A tyrosine on a helix of the target, a DUF458 domain-containing protein, lies at the heart of this site, among hydrophobic side chains bordered by charged ones. The binder is a nanobody. All structures and changes in binding described here come from computation, and none was measured in an experiment.

Target sequence: MLKNNTIRTFNNAIISSNDFINRVKELNEEGLDIYIGTDSQVIKEKISIVTCVCFYKKGIKKNQIFYIKKRVPAKRYPTLRSRILFEAYTALEMALEMDPYINGKLTVHLDIGSDPIKCKTAKFEKELRMLVGSQGFGCEIKPNSWASSSIADKFTKS

Starting nanobody: QVQLQESGGGLVQAGGSLRLSCAASGGRFFFHMSAWFRQAPGKAREFAAGINTIVDETDYEDSVKGRFTISRDNAKNTMYLQMNSLKPEDTAVYYCAAVSTVFRESVRDESDYDYWGKGTQVTVSS

Here is the predicted structure of the unmutated complex.
């Protein structure tokens, strides 16, 4: 993922994959935790998917956000289930690629709800928590999945 | 390094059945798309069966359709190939393969697969 895509800062500046990896190591050594979130939006015949990497620790004022944006044919993921799995698997790919460079906590955020009455995505919670947890990563869903629901969502619409 | 390992190959009489397994080791990984390829003696390696778990699709080469069934156990991170009604022309080395990225879409294209097993021999006698 990192070598084949343009990596951008929150302010849309481009960063090389090598510079990004060095920044990851630096921020991790400063004690920031890593949160990976994905969000996608269908626009015409394309799906825009954003993967964001958020460095955050309460009480540390050095938080930073990076993202990768890709577009794929919308017909590839025609159902709610395929869209949610595509987002989750994309976040996991990023998490696995970053894992060698960190010693700290890495948490995947998923844009799914927990209430089966109010949320169509709630039926996927157990499957996705098992998938993410089997890799040894933390997993958060709505309302605590701010990296996907707030941060990644911001970039899918622009 | 992630490594795939096949098991369950062997010698079987025509009309018999075998179940191949493909497990991964050597690190954390997952894959949404995986396949079985086979190489008969003196022939090029060819697609046999594939599965994409994001879209819940399976695909089969015509000569094995209805006889072979690909499946995956996500909890065990293991892929299976159930081979029934085996024929002498099914004799081959069977390879499991998996992608390294969610952005691969072609289940049949050998060049899309980044992880490969060493292969397991299946021999079907008449």
């Amino acid at each position: 993922m990192l070598k084949n895509n343009t990596i951008r800062t929150f302010n849309n500046a481009i960063i090389s994959s090598n510079d990004f990896i060095n920044r990851v190591k630096e921020l991790n050594e400063e004690g920031l935790d890593i949160y990976i979130g994905t969000d996608s939006q269908v626009i015409k015949e394309k799906i825009s998917i954003v993967t964001c990497v958020c460095f955050y620790k309460k009480g540390i004022k050095k938080n930073q956000i990076f993202y990768i944006k890709k577009r794929v044919p919308a017909k590839r993921y025609p159902t709610l289930r395929s869209r949610i799995l595509f987002e989750a698997y994309t976040a996991l790919e990023m998490a696995l690629e970053m894992d060698p460079y960190i010693n700290g906590k890495l948490t995947v955020h998923l844009d799914i709800g927990s209430d089966p009455i109010k949320c169509k995505t709630a039926k996927f919670e157990k499957e996705l928590r098992m998938l993410v947890g089997s890799q040894g990563f933390g997993c958060e869903i709505k309302p605590n999945s701010w990296a996907s629901s707030s941060i990644a969502d911001k970039f899918t619409k622009s | 390094q992630v490594q795939l390992q096949e098991s369950g190959g062997g010698l079987v009489q025509a009309g018999g059945s075998l179940r191949l397994s493909c497990a991964a080791s050597g690190g954390r990984f997952f894959f949404h798309m995986s396949a079985w390829f086979r190489q008969a003696p003196g022939k090029a390696r060819e697609f046999a069966a594939g599965i994409n778990t994001i879209v819940d699709e399976t695909d089969y080469e015509d000569s094995v359709k209805g006889r072979f069934t690909i499946s995956r156990d996500n909890a065990k991170n293991t892929m299976y190939l159930q081979m029934n009604s085996l024929k002498p022309e099914d004799t081959a080395v069977y390879y499991c393969a998996a992608v390294s990225t969610v952005f691969r879409e072609s289940v049949r294209d050998e060049s899309d697969y980044d992880y490969w097993g060493k292969g397991t021999q299946v021999t079907v006698s008449s």

Numbering runs sequentially along each chain, not by an antibody scheme. The tyrosine is target Y89, contacted by the nanobody's F30 and H32 in CDR1, T53 and I54 in CDR2, and V102 in CDR3. Each trial mutates the running best, initially the starting nanobody.

What happens with F30→W + I54→S?

Prediction: Predicted affinity decreases sharply. Binder F30 rests against target Y89, L92 and L96, and binder I54 against target Y77, S82, L85, F86 and Y89. The variant has no reliable placement, perhaps because one hydrophobic side chain grows while the other turns small and polar.

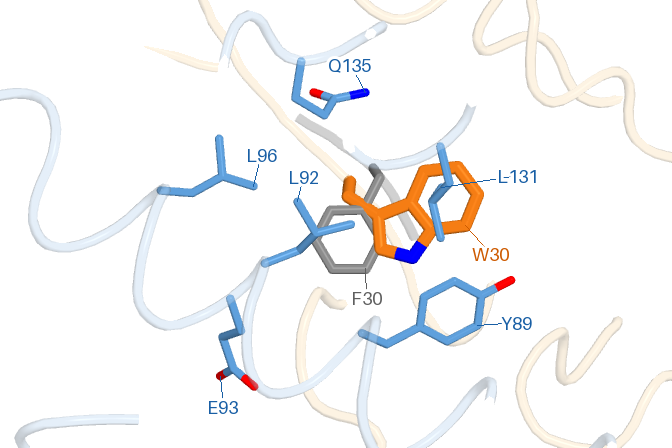
F30→W near target Y89, L92 and L96, with the old side chain gray, the new one orange and target residues blue. Throughout, dashed lines are the polar contacts of just the one model drawn; the discussion ignores those that don't recur across predictions.

How does F29→P + I54→A fare?

Prediction: This is a far poorer predicted binder. The backbone of F29, in CDR1, originally hydrogen-bonds to target Q135; the new contacts are uncertain. Proline may distort that backbone, and alanine offers much less hydrophobic surface than isoleucine.

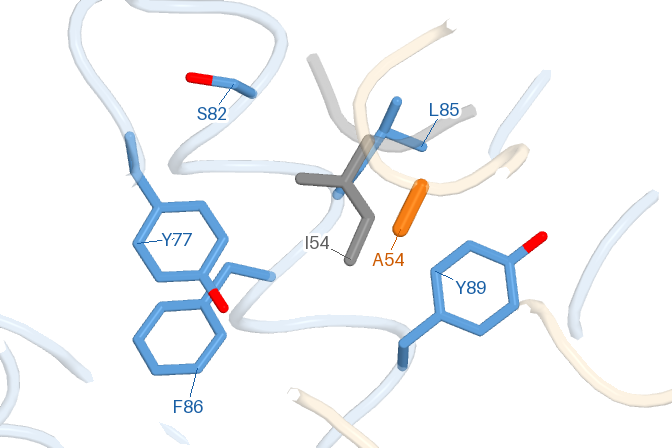
I54→A beside target Y77, L85, F86 and Y89.

What follows from F30→P + E105→V?

Prediction: Predicted affinity decreases greatly, and no dependable complex emerges. The mutations remove both the ring lying against target Y89 and the CDR3 charge that pairs with target R76. Either loss could matter.

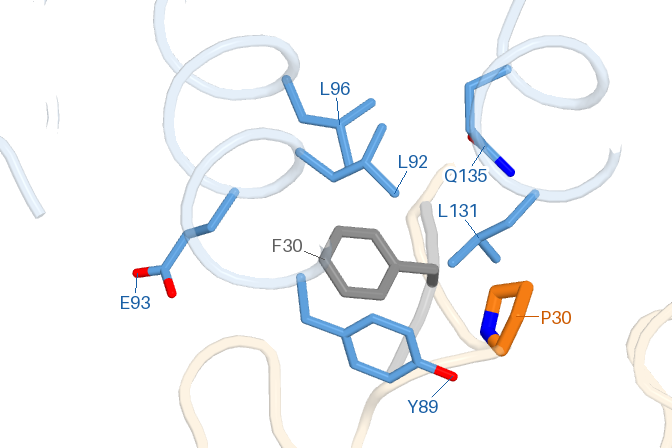
F30→P, laid onto the earlier pose, near target Y89, L92 and L96.

What does F30→Y + V102→L do?

Prediction: It makes a much poorer predicted binder, with an unresolved binding mode. Binder V102 fits against target F86, Y89 and T90, its backbone hydrogen-bonding to target E93. Both mutations are chemically modest, so space may be tight at one or both positions.

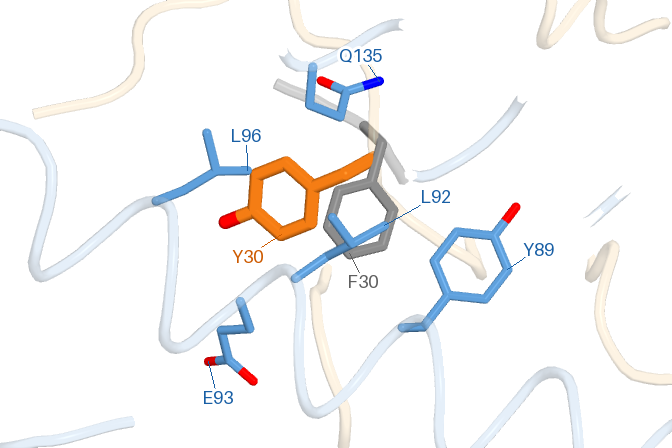
F30→Y beside target Y89, L92 and L96.

How does F30→S + T101→F compare?

Prediction: There is a large decrease in predicted affinity. Serine cannot cover target L92 and L96 as a ring does, and phenylalanine lacks the hydroxyl with which T101, in CDR3, can hydrogen-bond to target E93. Without a trustworthy pose, these explanations remain inferences.

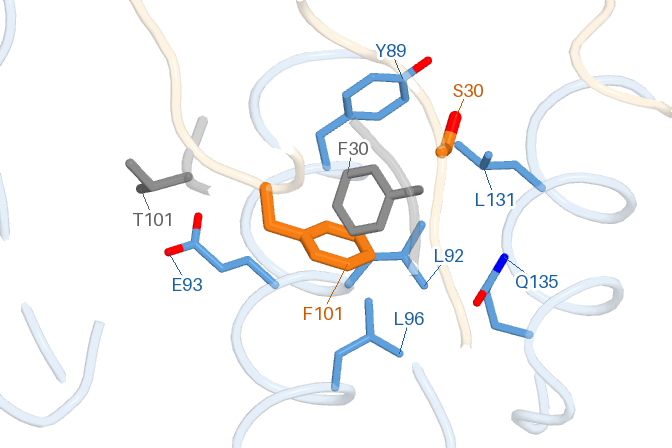
F30→S + T101→F, laid onto the earlier pose, near target Y89, L92, E93 and L96.

What is the effect of H32→Y + I54→M?

Prediction: The variant is a far poorer predicted binder. Both original residues touch target Y89, and their replacements cannot be placed with confidence. A larger ring or a longer, unbranched chain may fit badly here, even though methionine is hydrophobic.

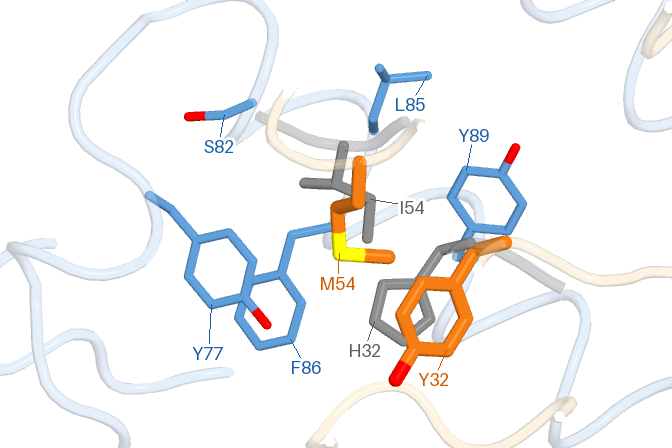
H32→Y + I54→M around target Y77, F86 and Y89.

What happens with F30→D + I54→T?

Prediction: Predicted affinity decreases steeply, leaving no credible pose. A charge would now face target L92 and L96, and a hydroxyl would approach target L85 and F86. Burying such groups is probably costly.

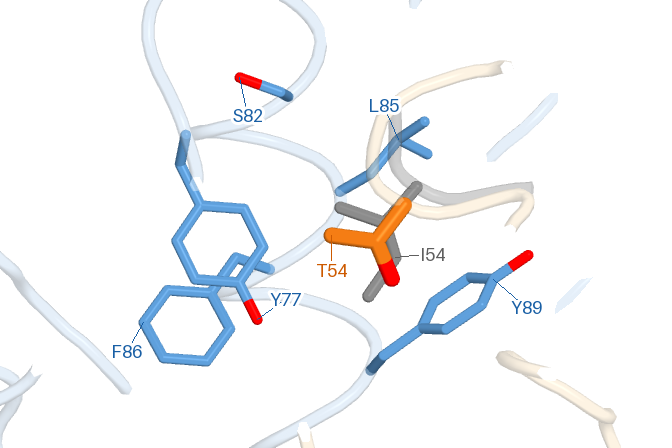
I54→T, laid onto the earlier pose, beside target Y77, L85, F86 and Y89.

How does F30→I + F31→S fare?

Prediction: Predicted affinity increases, and both mutations enter the running best. Where binder F30 met target Y89, L92 and L96, I30 meets target L92, L131 and Q135. Binder position 31 only grazes target Y89 before and after, while binder E105 loses its packing against target R76 but keeps the salt bridge. A branched aliphatic chain may suit these leucines, although the two mutations cannot be credited separately.

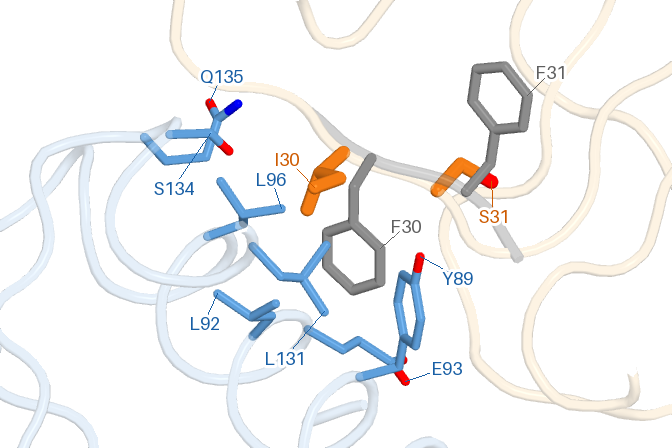
F30→I + F31→S near target Y89, L92, L131 and Q135.

What does T101→I + E105→S do?

Prediction: It gives a much poorer predicted binder. In the running best, T101 lies against target E93 and E105 pairs with target R76. The variant's position is uncertain, but placing a hydrocarbon beside an acid and removing a salt bridge could both hurt.

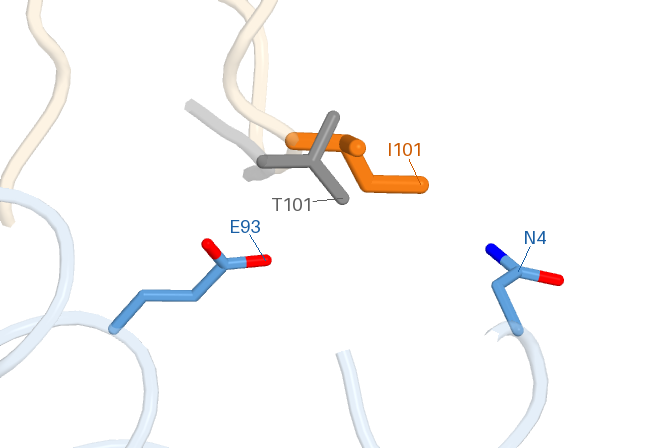
T101→I beside target N4 and E93.

What follows from F29→A + F103→Y?

Prediction: Predicted affinity decreases. Binder A29 only brushes target L96 and Q135, without the backbone hydrogen bond, and binder R28 loses packing against target D99. In CDR3, F103 by now scarcely reaches target Y77, whereas Y103 lies against target K70, V72 and F86. Binder I30 also gains target L96, so the losses may outweigh the added contacts.

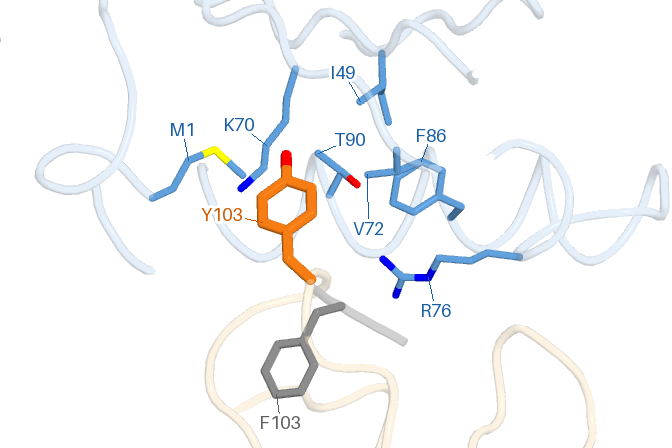
F103→Y near target K70, V72 and F86.

How does F29→R + H32→T compare?

Prediction: Predicted affinity decreases greatly, and the nanobody finds no convincing placement. Threonine may fail to replace the ring of binder H32 against target Y89, or arginine may unsettle the backbone that bonds to target Q135.

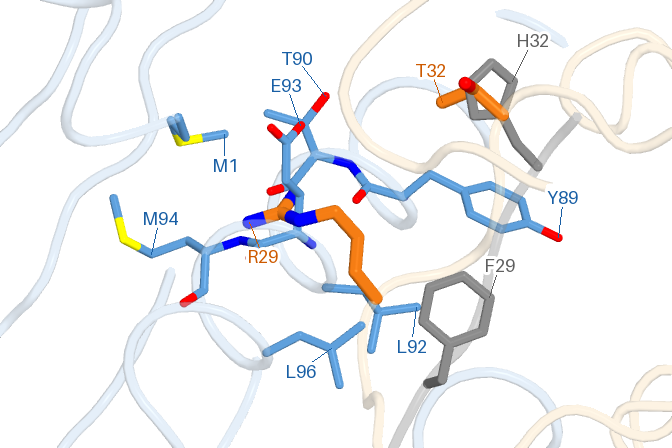
F29→R + H32→T, laid onto the earlier pose, near target Y89, E93 and L96.

What is the effect of F29→W + F103→D?

Prediction: This is a better predicted binder and becomes the running best. Binder D103 trades a glancing contact with target Y77 for a salt bridge to target K70, while binder W29 preserves the backbone bond to target Q135. Binder E105 regains packing against target R76, and binder I30 loses target Q135. The new charge pair is a plausible cause, though it is not tested alone.

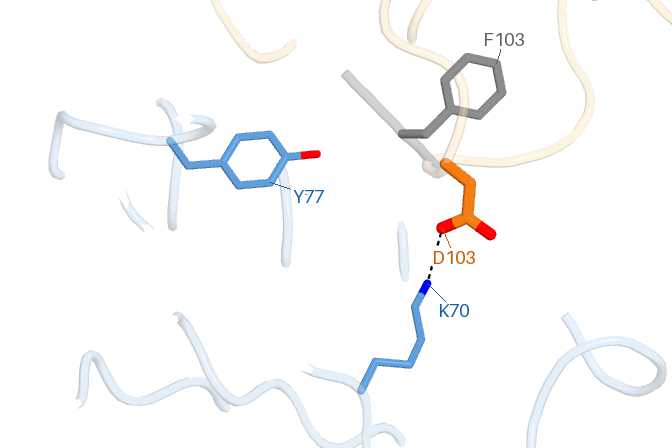
F103→D beside target K70 and Y77.

What happens with S31→R + D103→G?

Prediction: Predicted affinity decreases. Glycine gives up the salt bridge to target K70 and merely skims target R76, while arginine makes only faint contact with target Y89 and L96. Binder I30 exchanges target L131 for Q135. The result fits a useful role for the acid, though the arginine may contribute.

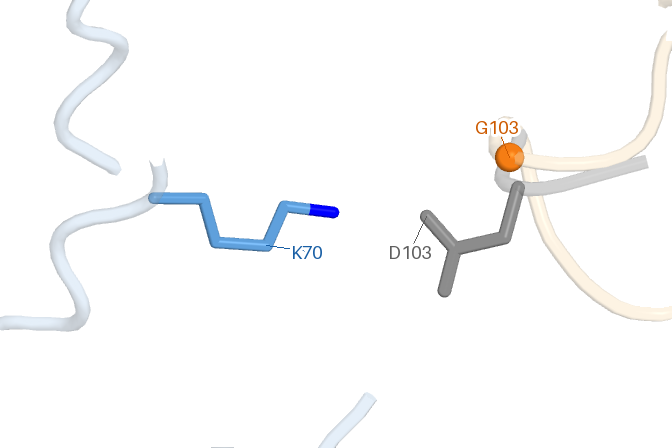
D103→G beside target K70.

What does V102→F + E105→D do?

Prediction: The result is a far poorer predicted binder. Binder F102 keeps target F86 and T90 and reaches target M1, K70 and E93, but loses valine's contact with target Y89 and its backbone bond to E93. Binder D105 retains the salt bridge to target R76 without the packing. The hydrogen bond from binder T101 to target E93 and the bridge from binder D103 to target K70 also disappear, suggesting that the bulky ring displaces CDR3.

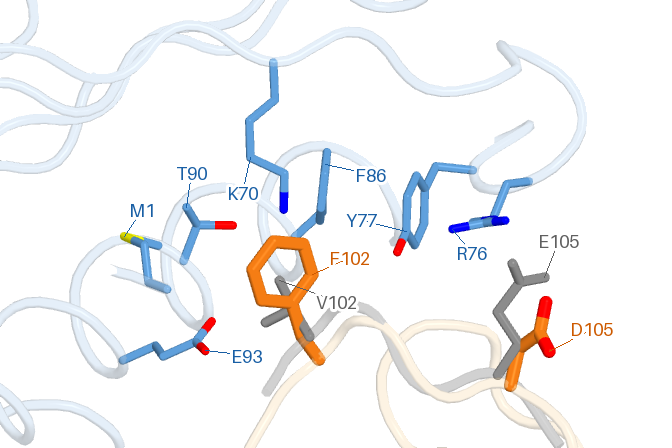
V102→F + E105→D among target K70, R76, F86 and E93.

How does W29→F + T53→V fare?

Prediction: Predicted affinity increases, and the running best takes both mutations. Binder V53 replaces threonine's hydrogen bond to target Y89 with packing, and its backbone hydrogen-bonds to target R81. The restored F29 keeps its backbone bond to target Q135, which binder I30 touches again. Binder D56 loses its salt bridge to target R81, and binder T101 its hydrogen bond to target E93. Nonpolar contact with the tyrosine may more than compensate, but the reversion could also help.

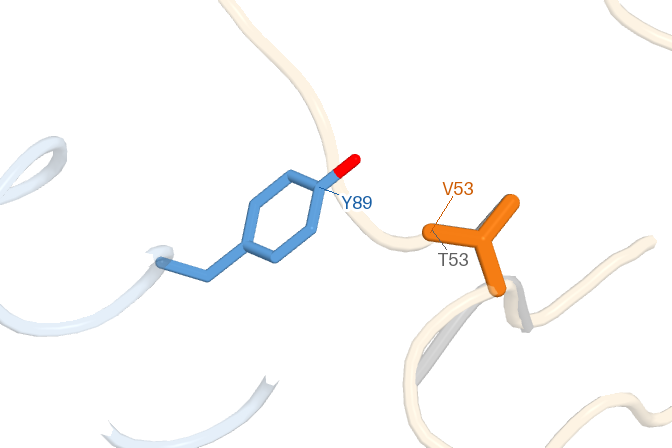
T53→V beside target Y89.

What follows from F29→Y + S31→W?

Prediction: Predicted affinity is essentially unchanged, so the running best stays. Binder Y29 keeps the backbone bond to target Q135 and adds contact with target L96, while binder W31, like serine, hardly meets target Y89. Packing is lost between binder R28 and target D99, and between binder I54 and target S82, perhaps offsetting the gain.

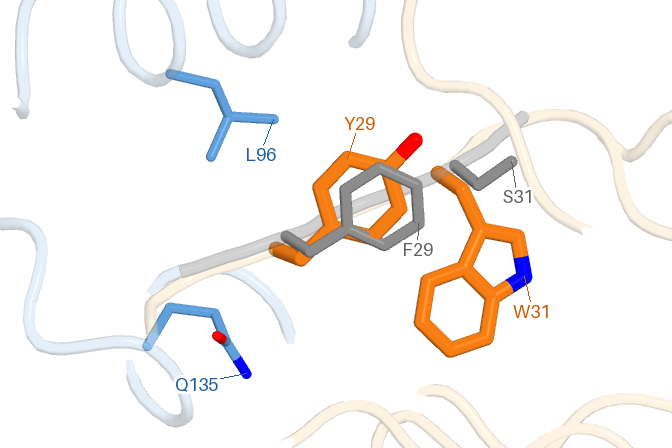
F29→Y + S31→W near target L96 and Q135.

The overall best design carries F30→I + F31→S + T53→V + F103→D. It is a far better predicted binder than the start, with a confidently modelled interface.

Final sequence: QVQLQESGGGLVQAGGSLRLSCAASGGRFISHMSAWFRQAPGKAREFAAGINVIVDETDYEDSVKGRFTISRDNAKNTMYLQMNSLKPEDTAVYYCAAVSTVDRESVRDESDYDYWGKGTQVTVSS

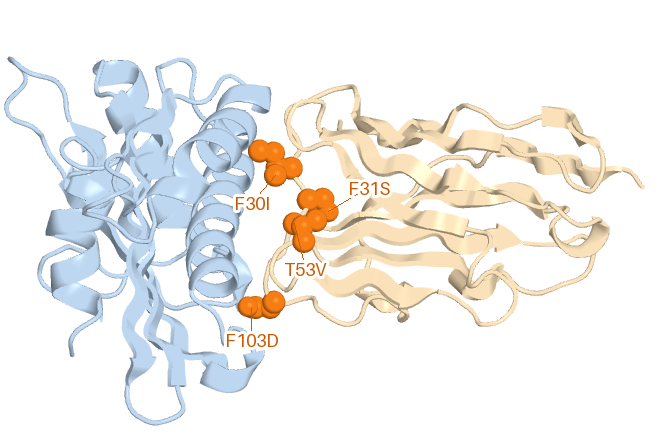
The whole final complex, with the target pale blue, the binder pale orange and side chains that differ from the start as orange spheres.

The predictions favor a close hydrophobic fit around target Y89, supplied by the binder's branched I30, V53, I54 and V102, with H32 alongside. At the edges they favor complementary charges: binder R28 for target D99, binder D103 for target K70, and binder E105 for target R76. They also favor keeping the small, polar binder T101 beside target E93, and an aromatic residue at binder position 29, where F, W and Y all preserve the backbone bond to target Q135. Binder position 31 makes little contact, and serine suffices.

Because the mutations come in pairs, the warnings are tentative. In the binder, the predictions argue against replacing I54 or H32, enlarging T101 or V102, putting proline in CDR1, placing polar or larger residues at position 30, and removing the CDR3 acids. Extra contact appears to be a poor bargain when it costs the backbone hydrogen bonds to target Q135 or E93.